Designing an antibody against a cytoplasmic protein from the Telluria group

The target, a Telluria group cytoplasmic protein or one domain of it: MKTEVAQELSNQLSDILGQLDNSVRLVMENCKEEEFHSFREGIGKVMGALVLDVMEPLYATNPEVKPADYA

The starting antibody Fv: VH: QVQLQESGAEVMKPGASVKISCKATGYYDYGKNIEWVKQRPGHGLEWIGEIYLRWGGKYYNEKFKGKATFTADTSSNTAYMQLSSLTSEDSAVYYCAREVFTITYWGQGTTLTVSS VL: DIELTQSPATLSVTPGDSVSLSCRASQSVGDSLHWYQQKSHESPRLLIKYASESVSGIPSRFSGSGSGTDFTLSINSVETEDFGMYFCQQTYSLPLTFGGGTKLEIK

The site is mostly helical, mixing nonpolar residues such as Val24, Met28, Met47 and Val51 with charged ones such as Asp21, Arg40, Glu41 and Lys45. Target residues carry no prefix, while H: and L: mark the antibody's heavy and light chains, each numbered sequentially. All structures and outcomes here are computed predictions, untested by experiment. Each mutant is built on the best design so far, called the reference, and its edits carry forward only if it replaces that design.

Mutant 1 changes H:tyrosine 28 to phenylalanine, H:tryptophan 55 to arginine, H:tyrosine 59 to phenylalanine and L:threonine 91 to asparagine. H:Tyr28 grazes the target's tail, H:Trp55 covers Val24, Arg25 and Met28, H:Tyr59 meets Met28, Glu33 and Phe36, and L:Thr91 hydrogen-bonds to His37 and Glu41. How would you describe the impact on binding?

Result: Strongly negative, the prediction says. No reliable pose emerges, so the blame cannot be assigned.

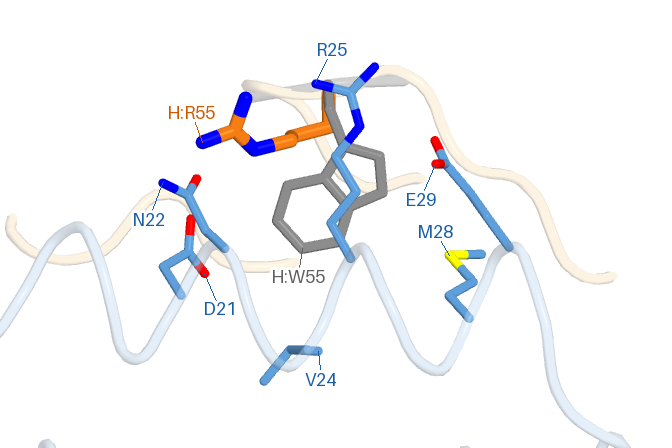
H:tryptophan 55 to arginine, overlaid on the reference pose near Val24, Arg25 and Met28, with the old side chain gray, the new one orange and target residues blue. In every panel, a dashed line is a polar contact in that particular model; the text follows the consensus of the predictions, so the two can differ.

Mutant 2 changes only H:tryptophan 55 to arginine, in CDR-H2 over Val24, Arg25 and Met28. Where does it land relative to the reference?

Result: Far below it in the prediction, again without a dependable pose. Arginine probably fails to replace the broad ring and may repel Arg25.

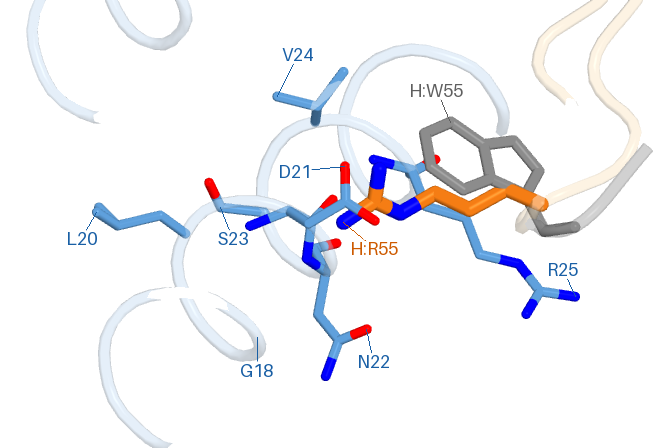
H:tryptophan 55 to arginine, overlaid on the reference pose near Asp21, Val24 and Arg25.

Mutant 3 changes L:tyrosine 92 to glycine, removing a CDR-L3 ring that just brushes His37. What consequence do you predict for target engagement?

Result: Stronger engagement is expected, and this becomes the reference. L:Gly92 only skims His37 and Glu41, and H:Tyr59 leaves Phe36, so the contacts do not explain the gain. Glycine may let the loop relax.

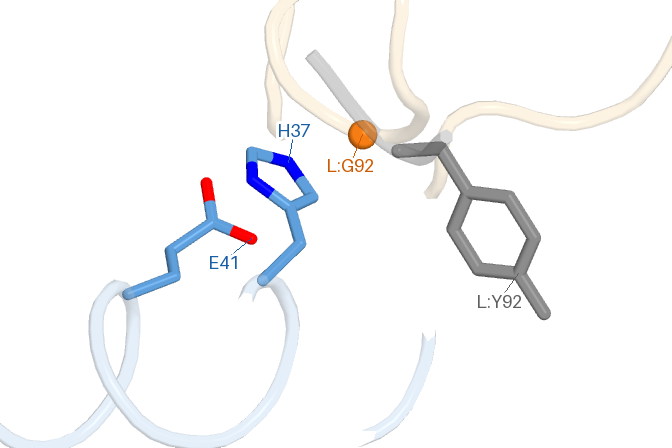
L:tyrosine 92 to glycine, beside His37 and Glu41.

Mutant 4 changes H:tyrosine 28 to methionine and H:phenylalanine 101 to tyrosine. H:Tyr28 now rests on Leu17 and Tyr70 with a backbone hydrogen bond to Asp69, while H:Phe101 in CDR-H3 covers Val51 and Leu52. What is the impact on binding?

Result: Negative, as modelled. H:Met28 keeps the old contacts, but H:Tyr101 sits against Gly48 instead. Its hydroxyl may be unwelcome on the nonpolar patch, though neither edit is isolated.

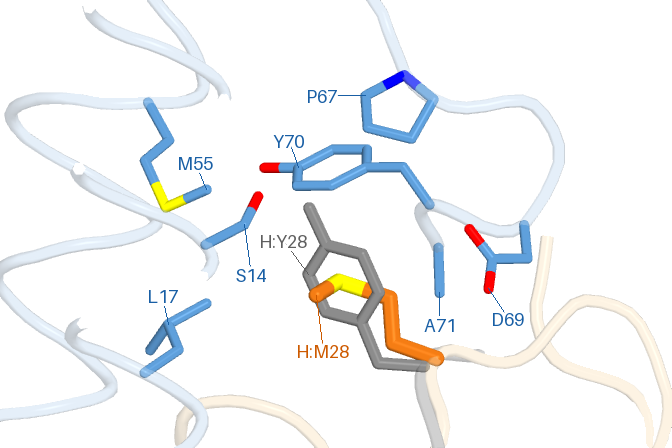
H:tyrosine 28 to methionine, near Leu17, Asp69 and Tyr70.

Mutant 5 changes L:aspartate 31 to arginine and L:tyrosine 50 to leucine. The aspartate forms a salt bridge with Lys45, and the tyrosine lies against that same lysine. Where does this pair land?

Result: Below the reference, by prediction. L:Leu50 still meets Lys45, but L:Arg31 finds no lasting partner. Losing the salt bridge plausibly contributes, as may losing the ring.

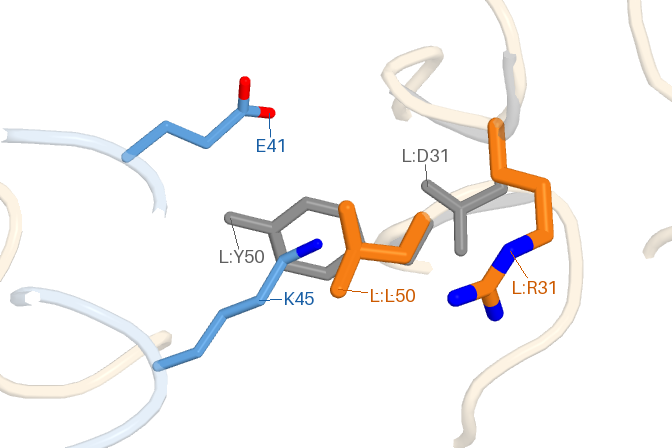
L:tyrosine 50 to leucine and L:aspartate 31 to arginine, with Glu41 and Lys45.

Mutant 6 changes H:aspartate 29 to lysine and H:arginine 54 to glutamate. H:Asp29 in CDR-H1 sits close to Asp69, while H:Arg54 forms a salt bridge with Asp21 and a hydrogen bond with Asn22. What happens to engagement?

Result: It is predicted to strengthen, and both edits enter the reference. H:Lys29 pairs with Asp69, whereas H:Glu54 merely grazes Arg25. Turning repulsion into attraction may outweigh the bonds given up.

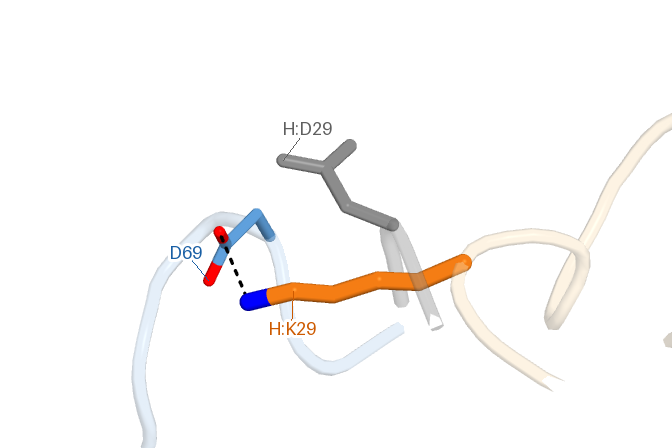
H:aspartate 29 to lysine, beside Asp69.

Mutant 7 changes H:tyrosine 30 to serine, H:tyrosine 52 to alanine, L:leucine 94 to arginine and L:leucine 96 to histidine. H:Tyr30 contacts Leu17, Asp21 and Met47, and H:Tyr52 contacts Met28, Phe36 and Arg40. L:Leu94 lies along Glu33, Glu34 and His37, which L:Leu96 also brushes. How would you describe the impact?

Result: Very negative in the prediction, with no trustworthy pose. Stripping away the aromatic packing is a plausible cause, but the light-chain edits may share it.

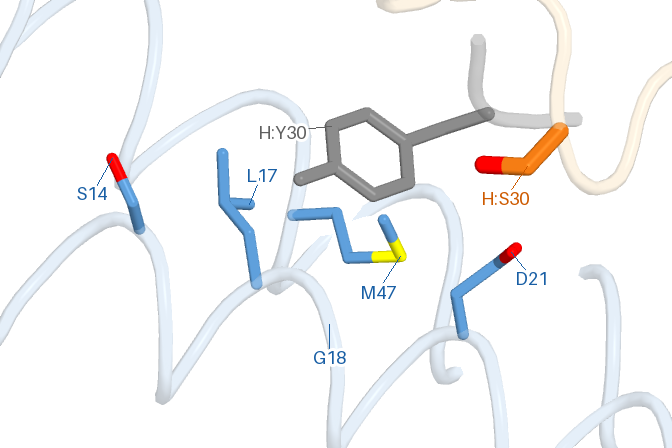
H:tyrosine 30 to serine, overlaid on the reference pose near Leu17, Asp21 and Met47.

Mutant 8 changes L:tyrosine 50 to threonine and L:threonine 91 to serine. The CDR-L2 tyrosine leans on Glu41 and Lys45, while L:Thr91 hydrogen-bonds to Glu41 and, through its backbone, His37. Where does the mutant land?

Result: Far below the reference, as computed. L:Ser91 preserves those bonds, but L:Thr50 hardly reaches Lys45, making the lost ring the likelier cause.

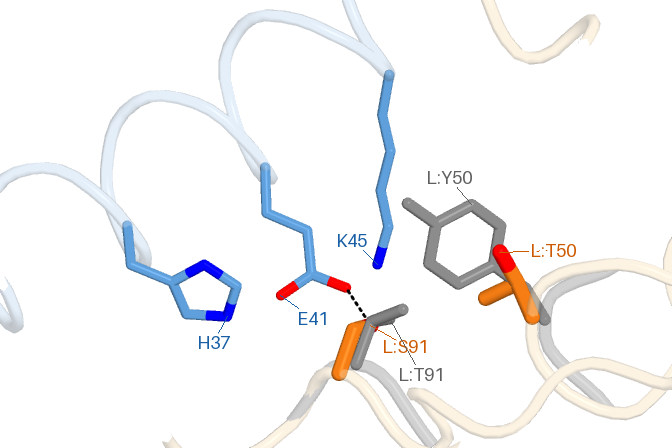
L:threonine 91 to serine and L:tyrosine 50 to threonine, with His37, Glu41 and Lys45.

Mutant 9 changes only L:tyrosine 50 to methionine, against Glu41 and Lys45. What do you predict for engagement?

Result: Weaker engagement is expected, although L:Met50 touches the same residues. A flat, rigid ring may cover their long side chains better than a flexible chain does.

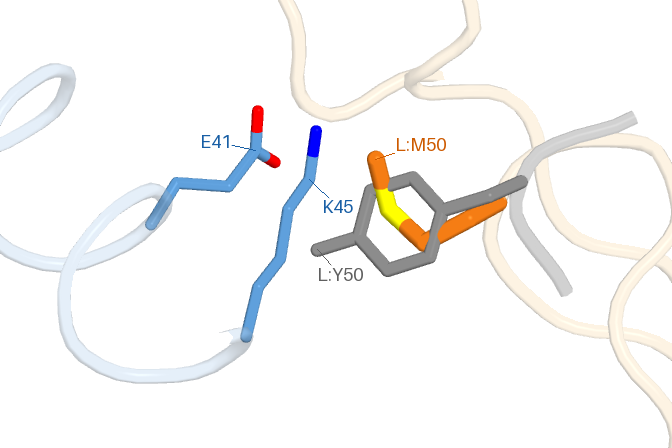
L:tyrosine 50 to methionine, beside Glu41 and Lys45.

Mutant 10 changes H:lysine 29 to serine, H:glutamate 54 to arginine, H:glutamate 99 to arginine and L:serine 93 to isoleucine. H:Lys29 and H:Glu99 form salt bridges with Asp69 and Arg40, respectively. H:Glu54 grazes Arg25, and L:Ser93 skims Glu34 and His37. What is the impact on binding?

Result: Predicted to be negative. The pose shifts, with H:Arg54 regaining Asp21 and Asn22, H:Arg99 pairing with Glu41 and L:Ile93 brushing His37. These gains apparently do not repay the lost bridges to Asp69 and Arg40.

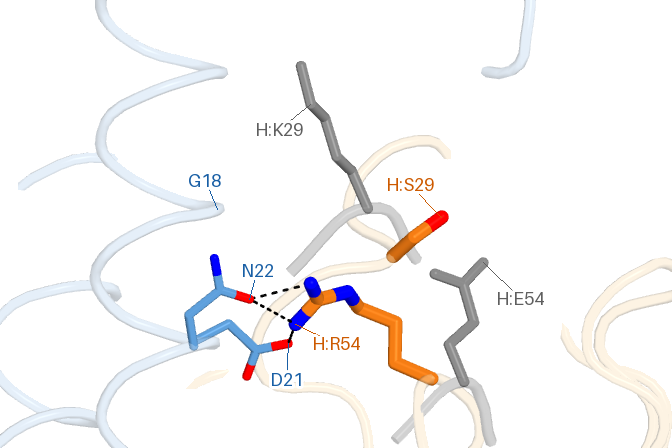
H:glutamate 54 to arginine and H:lysine 29 to serine, with Asp21 and Asn22 drawn and the reference overlaid on the new pose.

Mutant 11 changes H:tyrosine 59 to isoleucine, H:phenylalanine 101 to methionine, H:threonine 102 to proline and L:serine 32 to arginine. H:Tyr59 meets Met28, Glu33 and Phe36, and H:Phe101 now covers Met47, Gly48 and Val51. H:Thr102 skims Gly44 and Lys45, and L:Ser32 hydrogen-bonds to Glu41. Where does this combination land?

Result: Below the reference, as modelled. In a shifted pose, H:Ile59 keeps its partners, L:Arg32 pairs with Glu41 and H:Pro102 has no stable contact. H:Met101 moves to Glu41, Gly44 and Lys45, and leaving the nonpolar patch may be part of the cost.

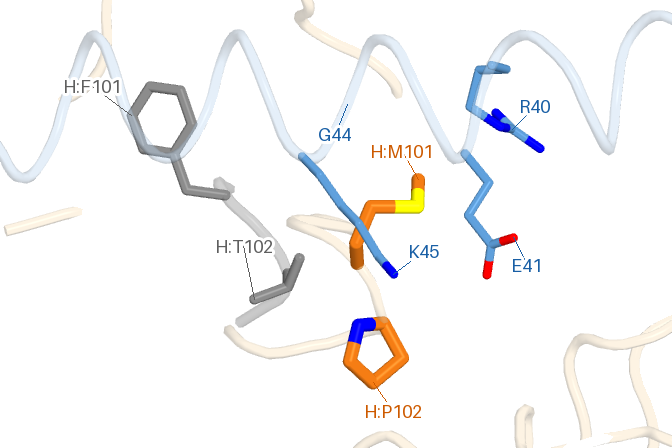
H:phenylalanine 101 to methionine and H:threonine 102 to proline, near Glu41, Gly44 and Lys45, with the reference overlaid on the new pose.

Mutant 12 changes H:phenylalanine 101 to histidine, over Met47, Gly48 and Val51, and H:threonine 102 to serine, near Gly44 and Lys45. What follows for engagement?

Result: Much weaker engagement is predicted. H:His101 meets Val51 and Leu52, H:Ser102 grazes Gly44, and H:Lys29 loses Asp69. A polar ring probably suits this greasy surface poorly, though the serine could also matter.

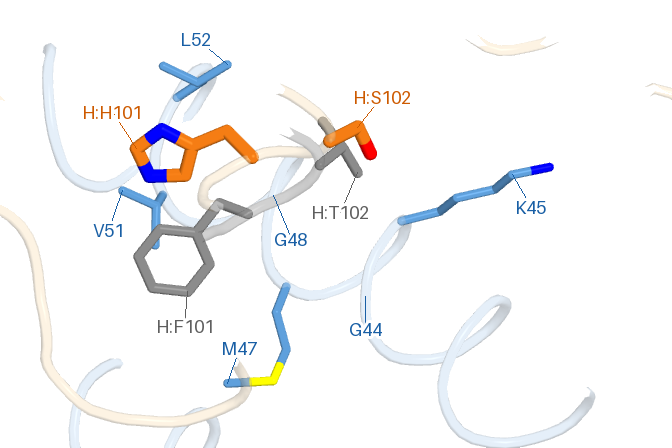
H:phenylalanine 101 to histidine and H:threonine 102 to serine, near Gly44, Met47, Val51 and Leu52.

Mutant 13 changes L:leucine 96 to phenylalanine, at a CDR-L3 position in faint contact with His37. How would you describe the impact?

Result: Strongly negative, by prediction. L:Phe96 does settle against His37, but H:Tyr52 loses its packing with Arg40, and H:Tyr59 with Met28 and Phe36. The extra bulk may displace these neighbours.

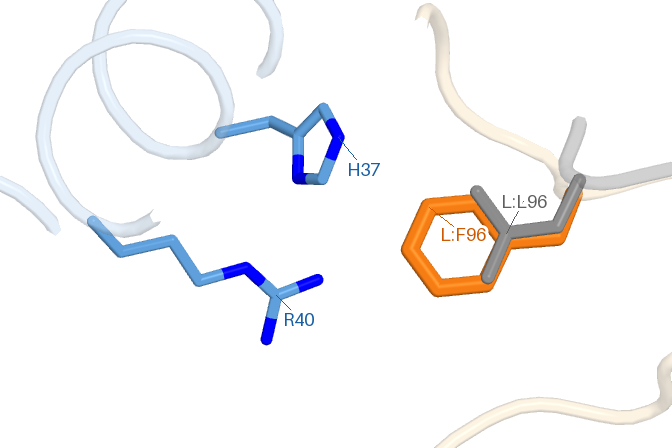
L:leucine 96 to phenylalanine, beside His37 and Arg40.

Mutant 14 changes only H:phenylalanine 101 to serine, over Met47, Gly48 and Val51. Where does it land?

Result: Far below the reference in the prediction. The pose shifts, and H:Ser101 touches Gly48 and Leu52. Serine is probably too small and polar to fill the space above Gly48.

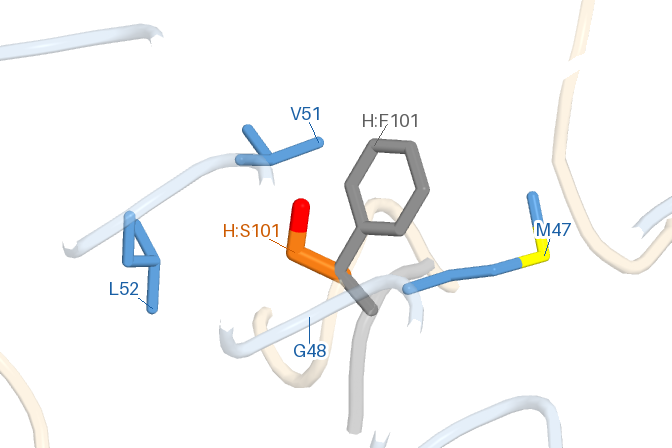
H:phenylalanine 101 to serine, with Met47, Gly48, Val51 and Leu52.

Mutant 15 changes H:tyrosine 27 to leucine and L:glycine 92 to proline. The tyrosine rests on Ala71, and the glycine skims His37. What consequence do you expect for engagement?

Result: Weaker engagement, as computed. H:Leu27 scarcely reaches Ala71, L:Pro92 grazes Glu41, and L:Thr91 loses its backbone bond to His37. Proline may distort the loop, but either edit could be responsible.

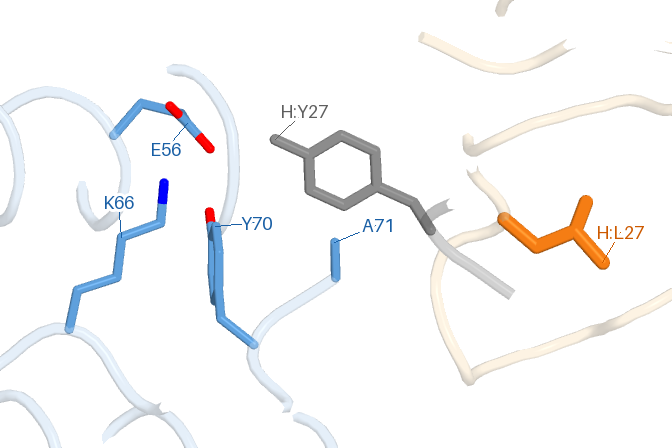
H:tyrosine 27 to leucine, near Tyr70 and Ala71.

Mutant 16 changes H:glycine 31 to leucine, H:lysine 32 to phenylalanine, H:glycine 57 to arginine and H:isoleucine 103 to valine. H:Gly31 brushes Asp21 and H:Gly57 brushes Met28, while the others have no consistent target contact. What is the impact on binding?

Result: Positive, the prediction says, and all four edits join the reference. H:Leu31 nestles among Asp21, Val24, Arg40 and Met47, its backbone hydrogen-bonding to Asp21 and Arg40. H:Arg57 lies against Met28 and bonds to its backbone, as H:Tyr52 and H:Tyr59 leave that residue. H:Phe32 and H:Val103 still lack steady partners. Filling vacant space probably helps, though no single edit can be credited.

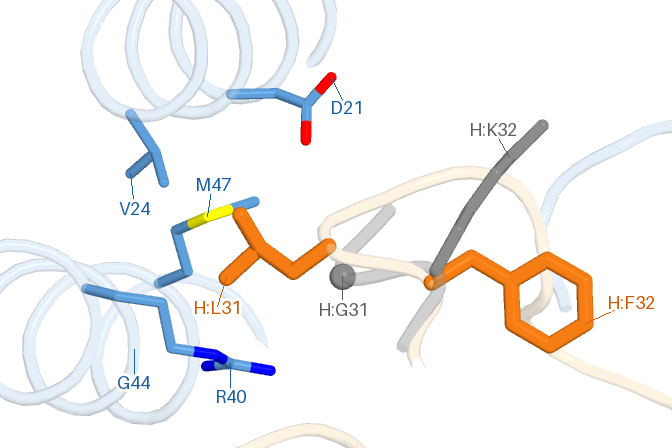
H:glycine 31 to leucine and H:lysine 32 to phenylalanine, with Asp21, Val24, Arg40 and Met47.

Mutant 17 changes H:lysine 29 to tyrosine, at the salt bridge with Asp69. Where does it land relative to the reference?

Result: Below it, as modelled. H:Tyr29 makes no lasting contact, suggesting that positive charge is what suits this position.

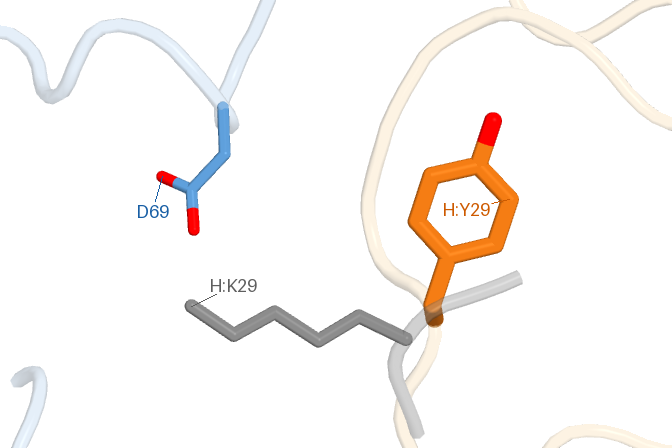
H:lysine 29 to tyrosine, beside Asp69.

The best design overall is mutant 16, which also inherits the edits of mutants 3 and 6 and is predicted to be far better than the start: VH: QVQLQESGAEVMKPGASVKISCKATGYYKYLFNIEWVKQRPGHGLEWIGEIYLEWGRKYYNEKFKGKATFTADTSSNTAYMQLSSLTSEDSAVYYCAREVFTVTYWGQGTTLTVSS VL: DIELTQSPATLSVTPGDSVSLSCRASQSVGDSLHWYQQKSHESPRLLIKYASESVSGIPSRFSGSGSGTDFTLSINSVETEDFGMYFCQQTGSLPLTFGGGTKLEIK

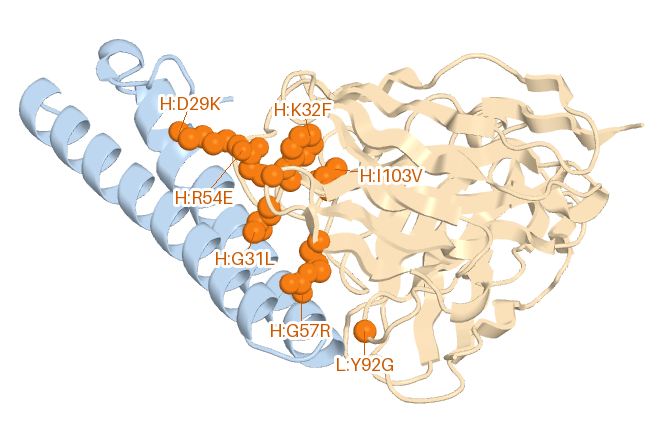
The whole final complex, with the target pale blue, the antibody pale orange and side chains that differ from the start as orange spheres.

The predictions favor aromatic rings at the heart of this interface: H:Trp55 over Val24, Arg25 and Met28, H:Phe101 over Met47, Gly48 and Val51, and L:Tyr50 against Glu41 and Lys45. Single edits support each of these. H:Tyr30, H:Tyr52 and the space-filling H:Leu31 and H:Arg57 also appear useful, on evidence from combined edits only.

Around that core, the favored design matches charges, with H:Lys29 facing Asp69, H:Glu99 facing Arg40 and L:Asp31 facing Lys45. Near His37, it keeps the hydrogen bonds of L:Thr91, a flexible L:Gly92 and a moderately sized L:Leu96. The predictions argue against shrinking the central rings, putting polar groups on the Val51 patch, giving up the bridge to Asp69, or adding bulk at L:Leu96, where a new contact comes at the expense of existing ones.